Interviewer: The target is antibiotic biosynthesis monooxygenase from Actinomycetes: MLLVCRFATTPDLLARARTALELLTTADGCLGGELGRSVDEPDRWVLTVRFASVDAYRRALSPFPVREHVVPLLSEALADEPATFETLLRAKAGSVEQHESLRA

The starting nanobody, numbered sequentially, is: QVQLQESGGGLVQPGGSLRLSCAASGRINEFAPLGWFRQAPGKGREFVASIIGGIDITDYTDSVKGRFTISRDNAKNTMYLQMNNLKPEDTATYYCARITRFSGEITVSSVDHWGQGTQVTVSS

Predicted starting complex, target first:
């Protein structure tokens, strides 16, 4: 499961994203996350977080501290593209894992 | 500006069921909480249910738990409220809402956009 949220620059985005990453990456089944800024468009940012499963993703977003501090940030993401994706391929060091789709 | 439009209200006998729909006129961020409020005659609007799309995180007021189910179809940009085992005290105008403040208790001050309302009447 991939969470991919894109933002325009806002005040305190870096601090808010730090809090979100700390809360989410503490969750069991969270594989990590990053905040990046576009190389070519410095007013554009991306927050990515990876999860082992759909269940891990749902559990990570359920706790009240996450709903209080993370969901408001995610709700400010640019809405013109999807933010949640099932992981179909995952690779590391030249080894590729294929994951079955939950969609037919 | 996003507009919200409810449908599916009506008159139903106690124990009956209704499904409300809320269609949004524009794309809504899938993490923006959506919800239902209701207002009985002579009372204030009160929270009923909320959902964060894409992850199915839901919340309900105690009086509707086990009877009402909120859901969202992000592809159709539509939210639903399935109301089962309806009671006369569920009689109210039901409003769909976009919620901007998700910390603590969800109240009318948490809402930045309201629908027009749909009437639900449970006759006895």
């Amino acid at each position: 499961m991939l969470l991919v949220c894109r933002f325009a620059t806002t005040p305190d985005l870096l601090a808010r994203a730090r809090t979100a990453l700390e809360l989410l990456t503490t969750a069991d089944g969270c594989l990590g996350g990053e905040l990046g800024r576009s190389v070519d468009e410095p007013d554009r940012w991306v927050l990515t977080v990876r999860f082992a499963s759909v269940d891990a993703y749902r559990r990570a977003l359920s706790p009240f501290p996450v709903r209080e501090h993370v969901v408001p940030l995610l709700s400010e993401a640019l809405a013109d593209e999807p933010a949640t994706f099932e992981t179909l391929l995952r690779a590391k060091a030249g080894s590729v894992e294929q994951h079955e789709s939950l969609r037919a | 500006q996003v507009q919200l439009q409810e449908s599916g209200g009506g008159l139903v006998q106690p124990g009956g069921s209704l499904r409300l729909s809320c269609a949004a006129s524009g794309r809504i961020n899938e993490f923006a909480p959506l919800g239902w409020f209701r207002q009985a005659p002579g009372k204030g609007r009160e929270f009923v249910a909320s959902i964060i799309g894409g992850i199915d995180i839901t919340d309900y007021t105690d009086s509707v738990k086990g009877r009402f189910t909120i859901s969202r179809d992000n592809a159709k940009n539509t939210m639903y409220l399935q109301m089962n085992n309806l009671k006369p005290e569920d009689t109210a105008t039901y409003y769909c809402a976009r919620i901007t403040r998700f910390s603590g208790e969800i109240t009318v001050s948490s809402v930045d956009h309201w629908g027009q309302g749909t009437q639900v009447t449970v006759s006895s």

All structures and binding effects here are computed, not measured.

Suppose someone swaps in I57Y+F102Y, where the binder's Ile57 in CDR2 and Phe102 in CDR3 both touch target Arg67. Is that an upgrade?

Designer: Yes, a predicted upgrade, and it becomes the running best. Binder Tyr57 still rests against Arg67, Tyr102 has no stable contact, and Ile55 trades target Tyr57 for Arg67. An aromatic ring may suit arginine's flat end, though neither replacement is isolated.

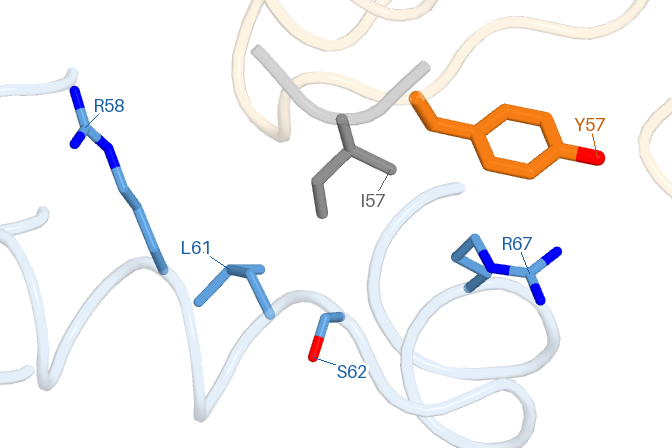
I57Y near target Arg58 and Arg67, with the old side chain gray, the new orange and target residues blue. Each close-up shows one of several predicted models, with close polar atoms joined by dashes; only those that persist from model to model count as bonds in the text.

Interviewer: Binder Phe31 in CDR1 touches target Leu3, Leu74 and Ser75, while Ile52 touches target Val71. Is F31Y+I52F an improvement?

Designer: No, a large predicted regression, with no reliable placement on the target. This mostly hydrophobic surface may not accommodate the added hydroxyl or bulk.

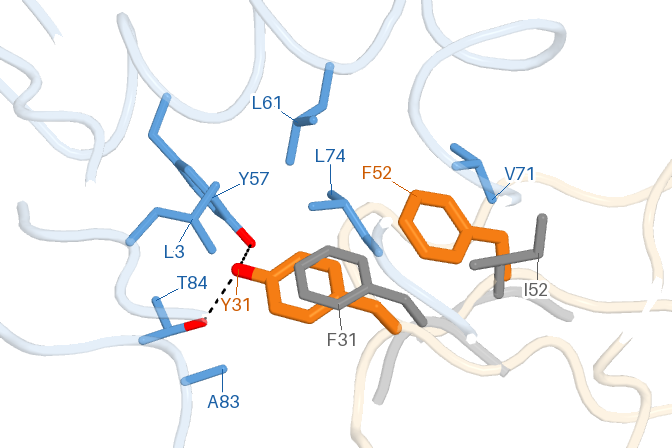
F31Y+I52F near target Leu3, Val71 and Leu74.

Interviewer: Binder Glu30 hydrogen-bonds to target Thr84 and the Ala83 backbone. What happens with E30Y+F31Y+Y102G?

Designer: Predicted binding weakens. The placement is uncertain, so contacts cannot explain why, although F31Y recurs.

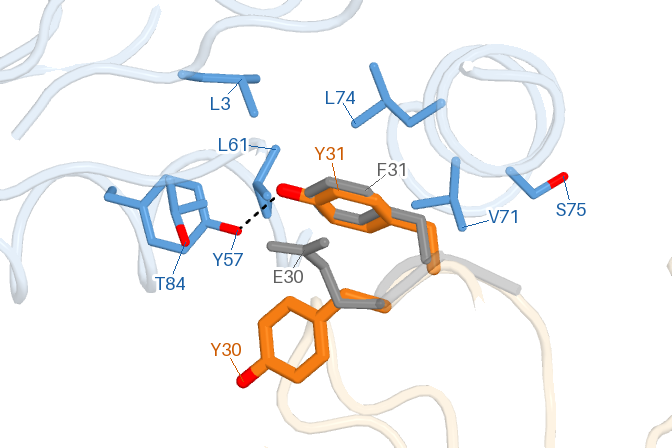
E30Y+F31Y near target Leu3, Leu74 and Thr84.

Interviewer: Binder Arg27 touches target Ala79 and Asp80, hydrogen-bonding to the former's backbone. Would R27I+F31D be an upgrade?

Designer: No, a steep predicted downgrade, again without a dependable placement. Putting charged aspartate against the target's leucines is plausibly costly.

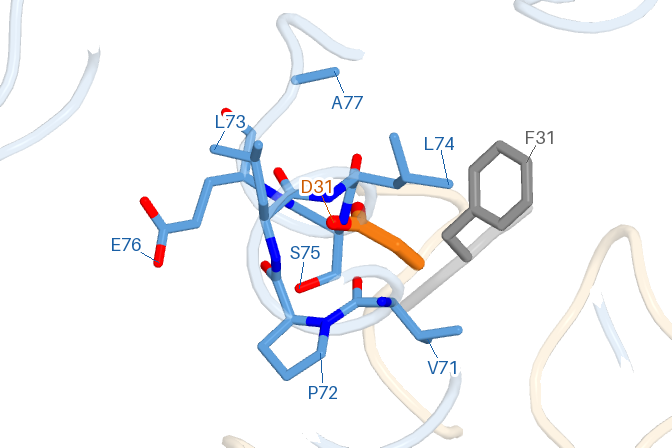
F31D, overlaid on the earlier pose, near target Leu74 and Ser75.

Interviewer: Does F31T+Y57W+Y102N, which also changes the ring beside target Arg67, improve binding?

Designer: No, it is a major predicted regression with an unresolved binding mode. Every variant replacing Phe31 fares worse, suggesting its plain ring matters, but none replaces it alone.

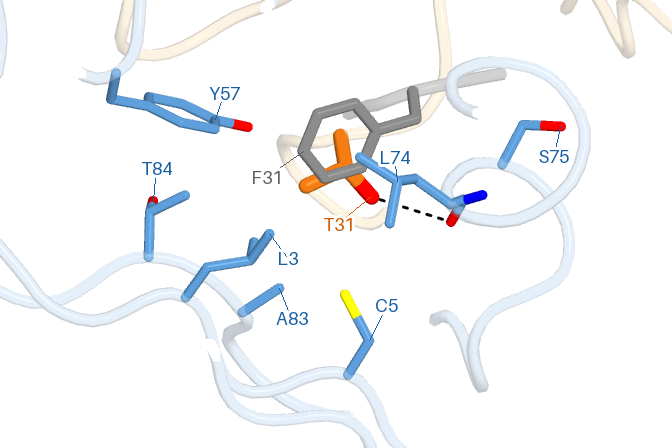
F31T near target Leu3, Cys5 and Leu74.

Interviewer: Binder Arg27 still holds target Ala79, while Pro33 and Gly104 have no regular partners. Suppose R27L+P33L+G104F is introduced. What happens?

Designer: Predicted binding improves greatly, making this the running best. Phe104 meets target Phe64, Leu27 only grazes Ala79, and Leu33 makes no lasting contact. Binder Asn29, Phe31 and Tyr102 gain target Ala79, Ala83 and Val71, respectively, while Glu30 loses its hold on Ala83. Broader packing may outweigh the lost hydrogen bonds, but the credit cannot be divided.

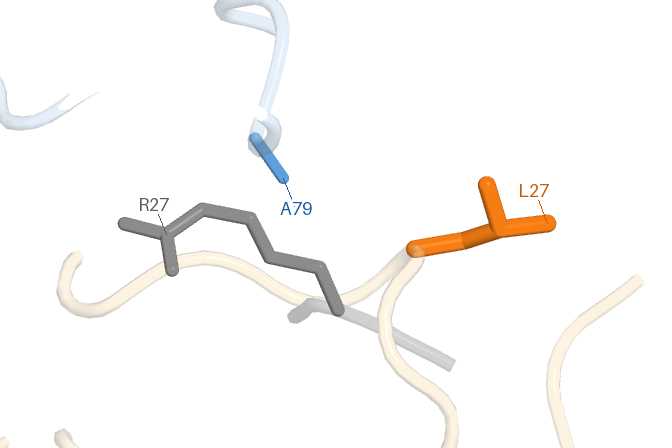
R27L near target Ala79, with the old binder overlaid on the new pose.

Interviewer: Binder Tyr102 now lies against target Arg67, Val71 and Pro72, and Leu27 brushes Ala79. Is L27P+Y102N an upgrade?

Designer: No, a large predicted downgrade. Pro27 still brushes Ala79, but Asn102 loses the ring's contacts, probably being too small to cover that target helix. Binder Glu30 regains hydrogen bonds without rescuing the variant.

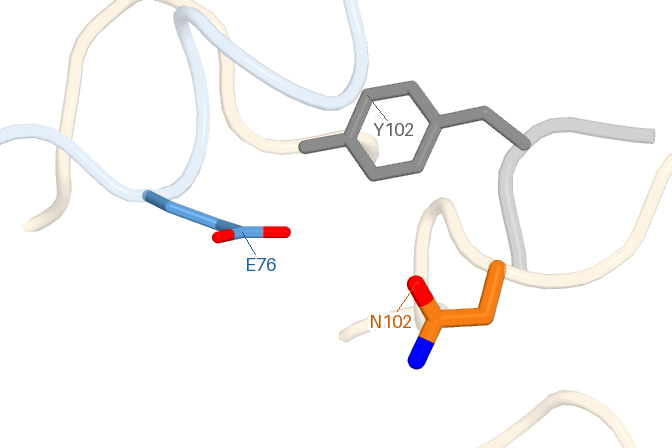
Y102N with target Glu76, the old binder overlaid on the new pose.

Interviewer: Binder Tyr57 and Tyr102 share target Arg67, and Phe104 touches target Phe64. Does Y57I+Y102F+F104R represent an improvement?

Designer: No, a predicted regression. Ile57 touches target Ser62 and Arg67, while Phe102 keeps Val71 and Pro72 but loses Arg67. Arg104 still meets Phe64, though its charge may repel nearby Arg67.

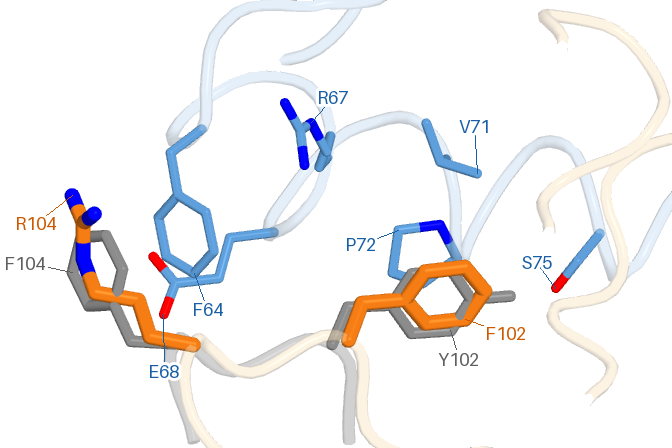
Y102F+F104R near target Phe64, Arg67, Val71 and Pro72.

Interviewer: Binder Asn29 hydrogen-bonds to the target backbone at Leu74, Ser75 and Ala77. What would N29S+Y102N do?

Designer: Binding is expected to weaken sharply. Ser29 touches Ser75 without those bonds, and Asn102 exchanges the ring's packing for a bond to target Arg67's backbone. Both side chains may be too short to do their predecessors' work.

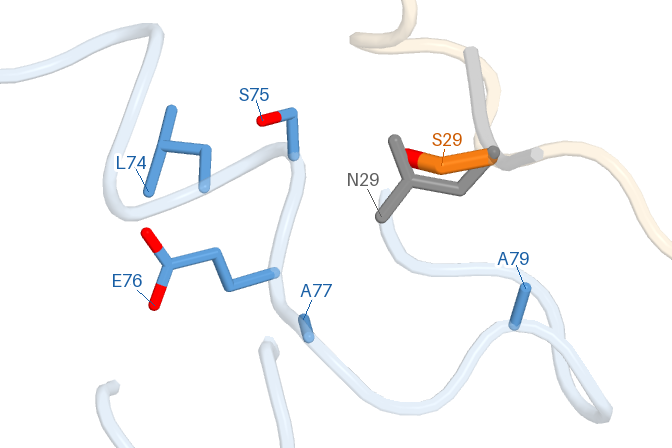
N29S near target Leu74, Ser75 and Ala77.

Interviewer: Suppose Y57D+Y102H replaces both binder tyrosines touching target Arg67. Is that an upgrade?

Designer: No, a severe predicted downgrade. Yet Asp57 forms a salt bridge with Arg67, and His102 keeps the ring's partners while bonding to Arg67's backbone. The contacts do not explain this loss.

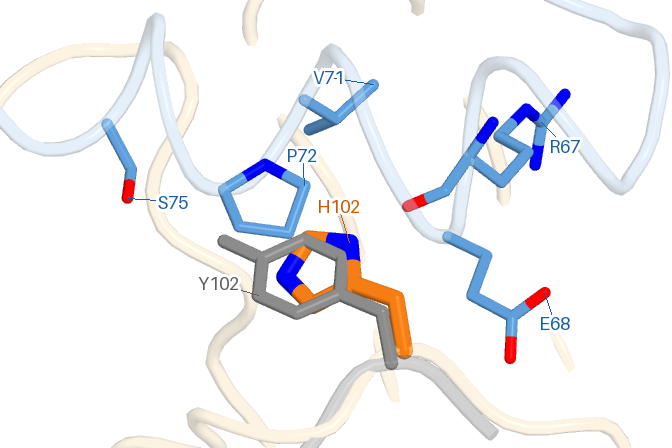
Y102H near target Arg67, Val71 and Pro72.

Interviewer: Binder Arg101 has no steady partner, and Phe104 rests on target Phe64. Is R101D+F104D an improvement?

Designer: Yes, a predicted improvement, carried forward as the running best. Asp104 keeps the Phe64 contact and forms a salt bridge with target Arg67, which also bonds to binder Tyr102's backbone. Asp101 has no stable contact. A more negative CDR3 probably complements Arg67, though either replacement could contribute.

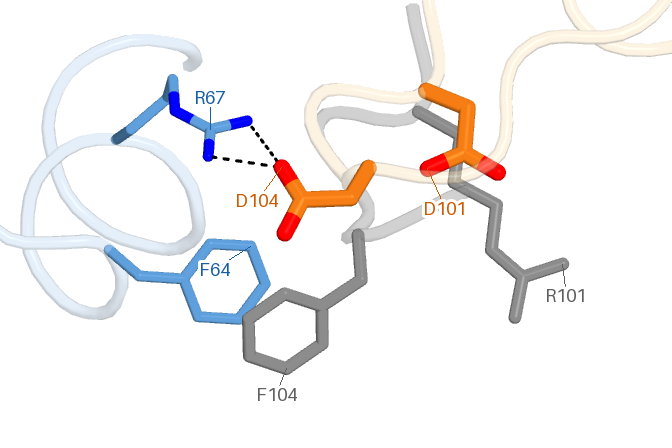
R101D+F104D with target Phe64 and Arg67.

Interviewer: Binder Glu30 skims target Ala83 and Thr84, and Asp56 forms a salt bridge with target Arg58. What happens with E30I+D56G?

Designer: Modelled binding weakens. Ile30 just reaches Thr84, Gly56 hardly contacts Arg58, and Tyr102's backbone bond disappears. Losing the charge pair is a plausible cause.

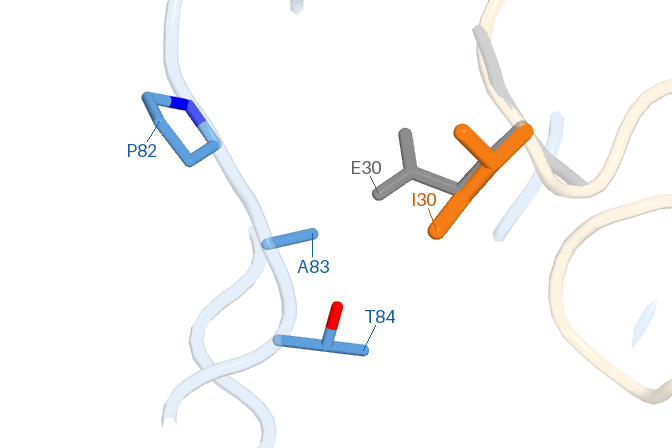
E30I near target Pro82, Ala83 and Thr84.

Interviewer: Binder Gly26 grazes target Ala79, and Ile52 sits against target Arg67 and Val71. Would G26F+I52D be an upgrade?

Designer: No, a large predicted downgrade, with no trustworthy placement. Burying a charge against Val71 may cost more than nearby Arg67 repays, although the bulk of Phe26 could also hurt.

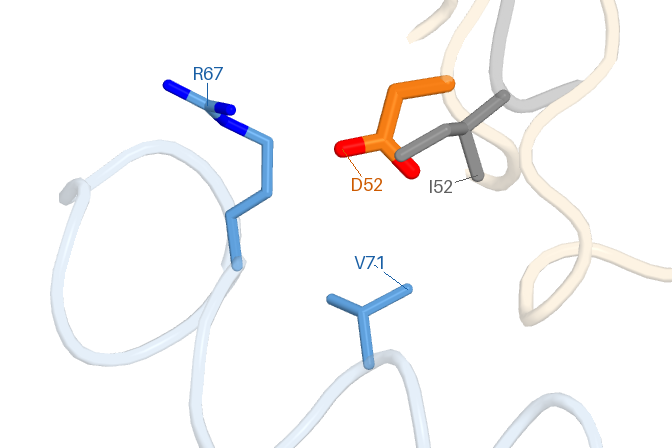
I52D, overlaid on the earlier pose, near target Arg67 and Val71.

Interviewer: Binder Thr100 and Thr107 lack stable contacts, and Glu30 only skims the target. Does E30I+T100A+T107S improve binding?

Designer: No, it is a predicted regression. Ile30 stays marginal. Binder Leu27 settles against target Ala79 and Asp80, but Asn29 loses its Ser75 bond and Ala79 contact, and Tyr102 loses its backbone bond. The replacements may shift the loops indirectly.

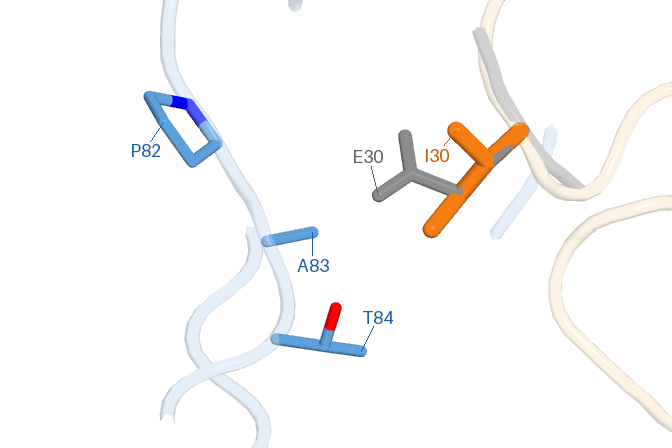
E30I beside target Ala83 and Thr84.

Interviewer: Binder Leu27 brushes target Ala79, and Asn29 holds the target backbone. Suppose L27Y+N29L is introduced. What follows?

Designer: Predicted binding drops steeply. Tyr27 only grazes target Ser75 and Ala79, and Leu29 has no lasting contact. Like serine earlier, leucine lacks the side-chain amide that probably anchors this loop.

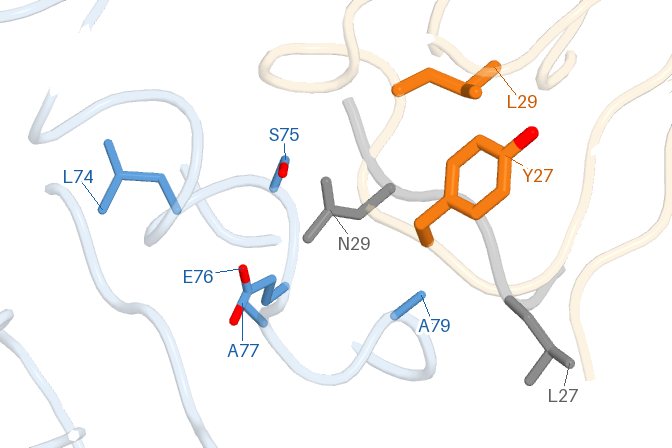
L27Y+N29L near target Leu74, Ser75, Ala77 and Ala79.

Interviewer: With binder Leu27 near target Ala79 and Tyr102 covering target Arg67, Val71 and Pro72, is L27I+Y102L an upgrade?

Designer: No, a major predicted downgrade. Ile27 remains peripheral, and Leu102 keeps only Pro72. Target Arg67 also loses its contact with binder Ile52 and its salt bridge with Asp104, suggesting tyrosine helps organize the surrounding interface.

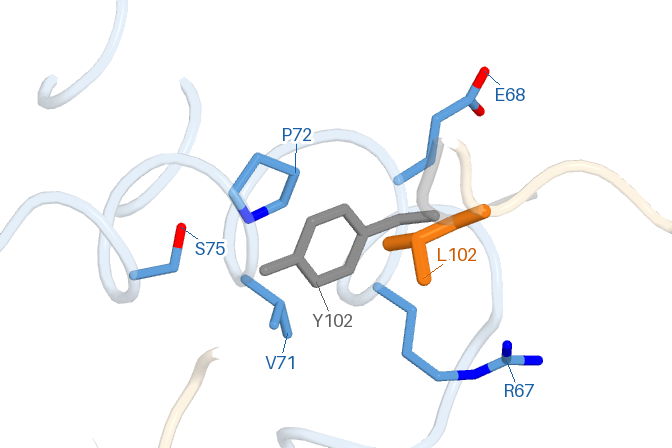
Y102L near target Arg67, Val71 and Pro72.

Interviewer: Which design comes out best overall?

Designer: The one carrying R27L+P33L+I57Y+R101D+F102Y+G104D, predicted to bind far better than the start, with a confidently modelled interface: QVQLQESGGGLVQPGGSLRLSCAASGLINEFALLGWFRQAPGKGREFVASIIGGIDYTDYTDSVKGRFTISRDNAKNTMYLQMNNLKPEDTATYYCARITDYSDEITVSSVDHWGQGTQVTVSS

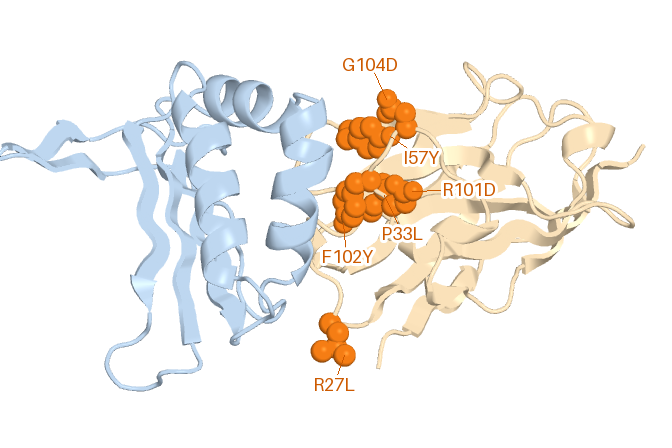
The final complex, with the target pale blue, the binder pale orange and changed side chains as orange spheres.

Interviewer: What does this target want from a binder?

Designer: The predictions favor a CDR1 with the Asn29 amide bonding to the target backbone at Leu74, Ser75 and Ala77, and the Phe31 ring against target Leu3, Val71 and Leu74. In CDR2, they favor hydrophobic Ile52 and Ile55 on target Val71 and Leu61, and acidic Asp56 opposite target Arg58. Around target Arg67, they favor binder tyrosines at 57 and 102, with aspartate at 104.

Because replacements come in groups, individual roles remain inferences. Still, the predictions argue against replacing binder Asn29, Phe31 or Tyr102, putting a charge at 52, removing the acid at 56, or placing a positive charge at 104. They also caution that a new salt bridge is not enough by itself to make a design better.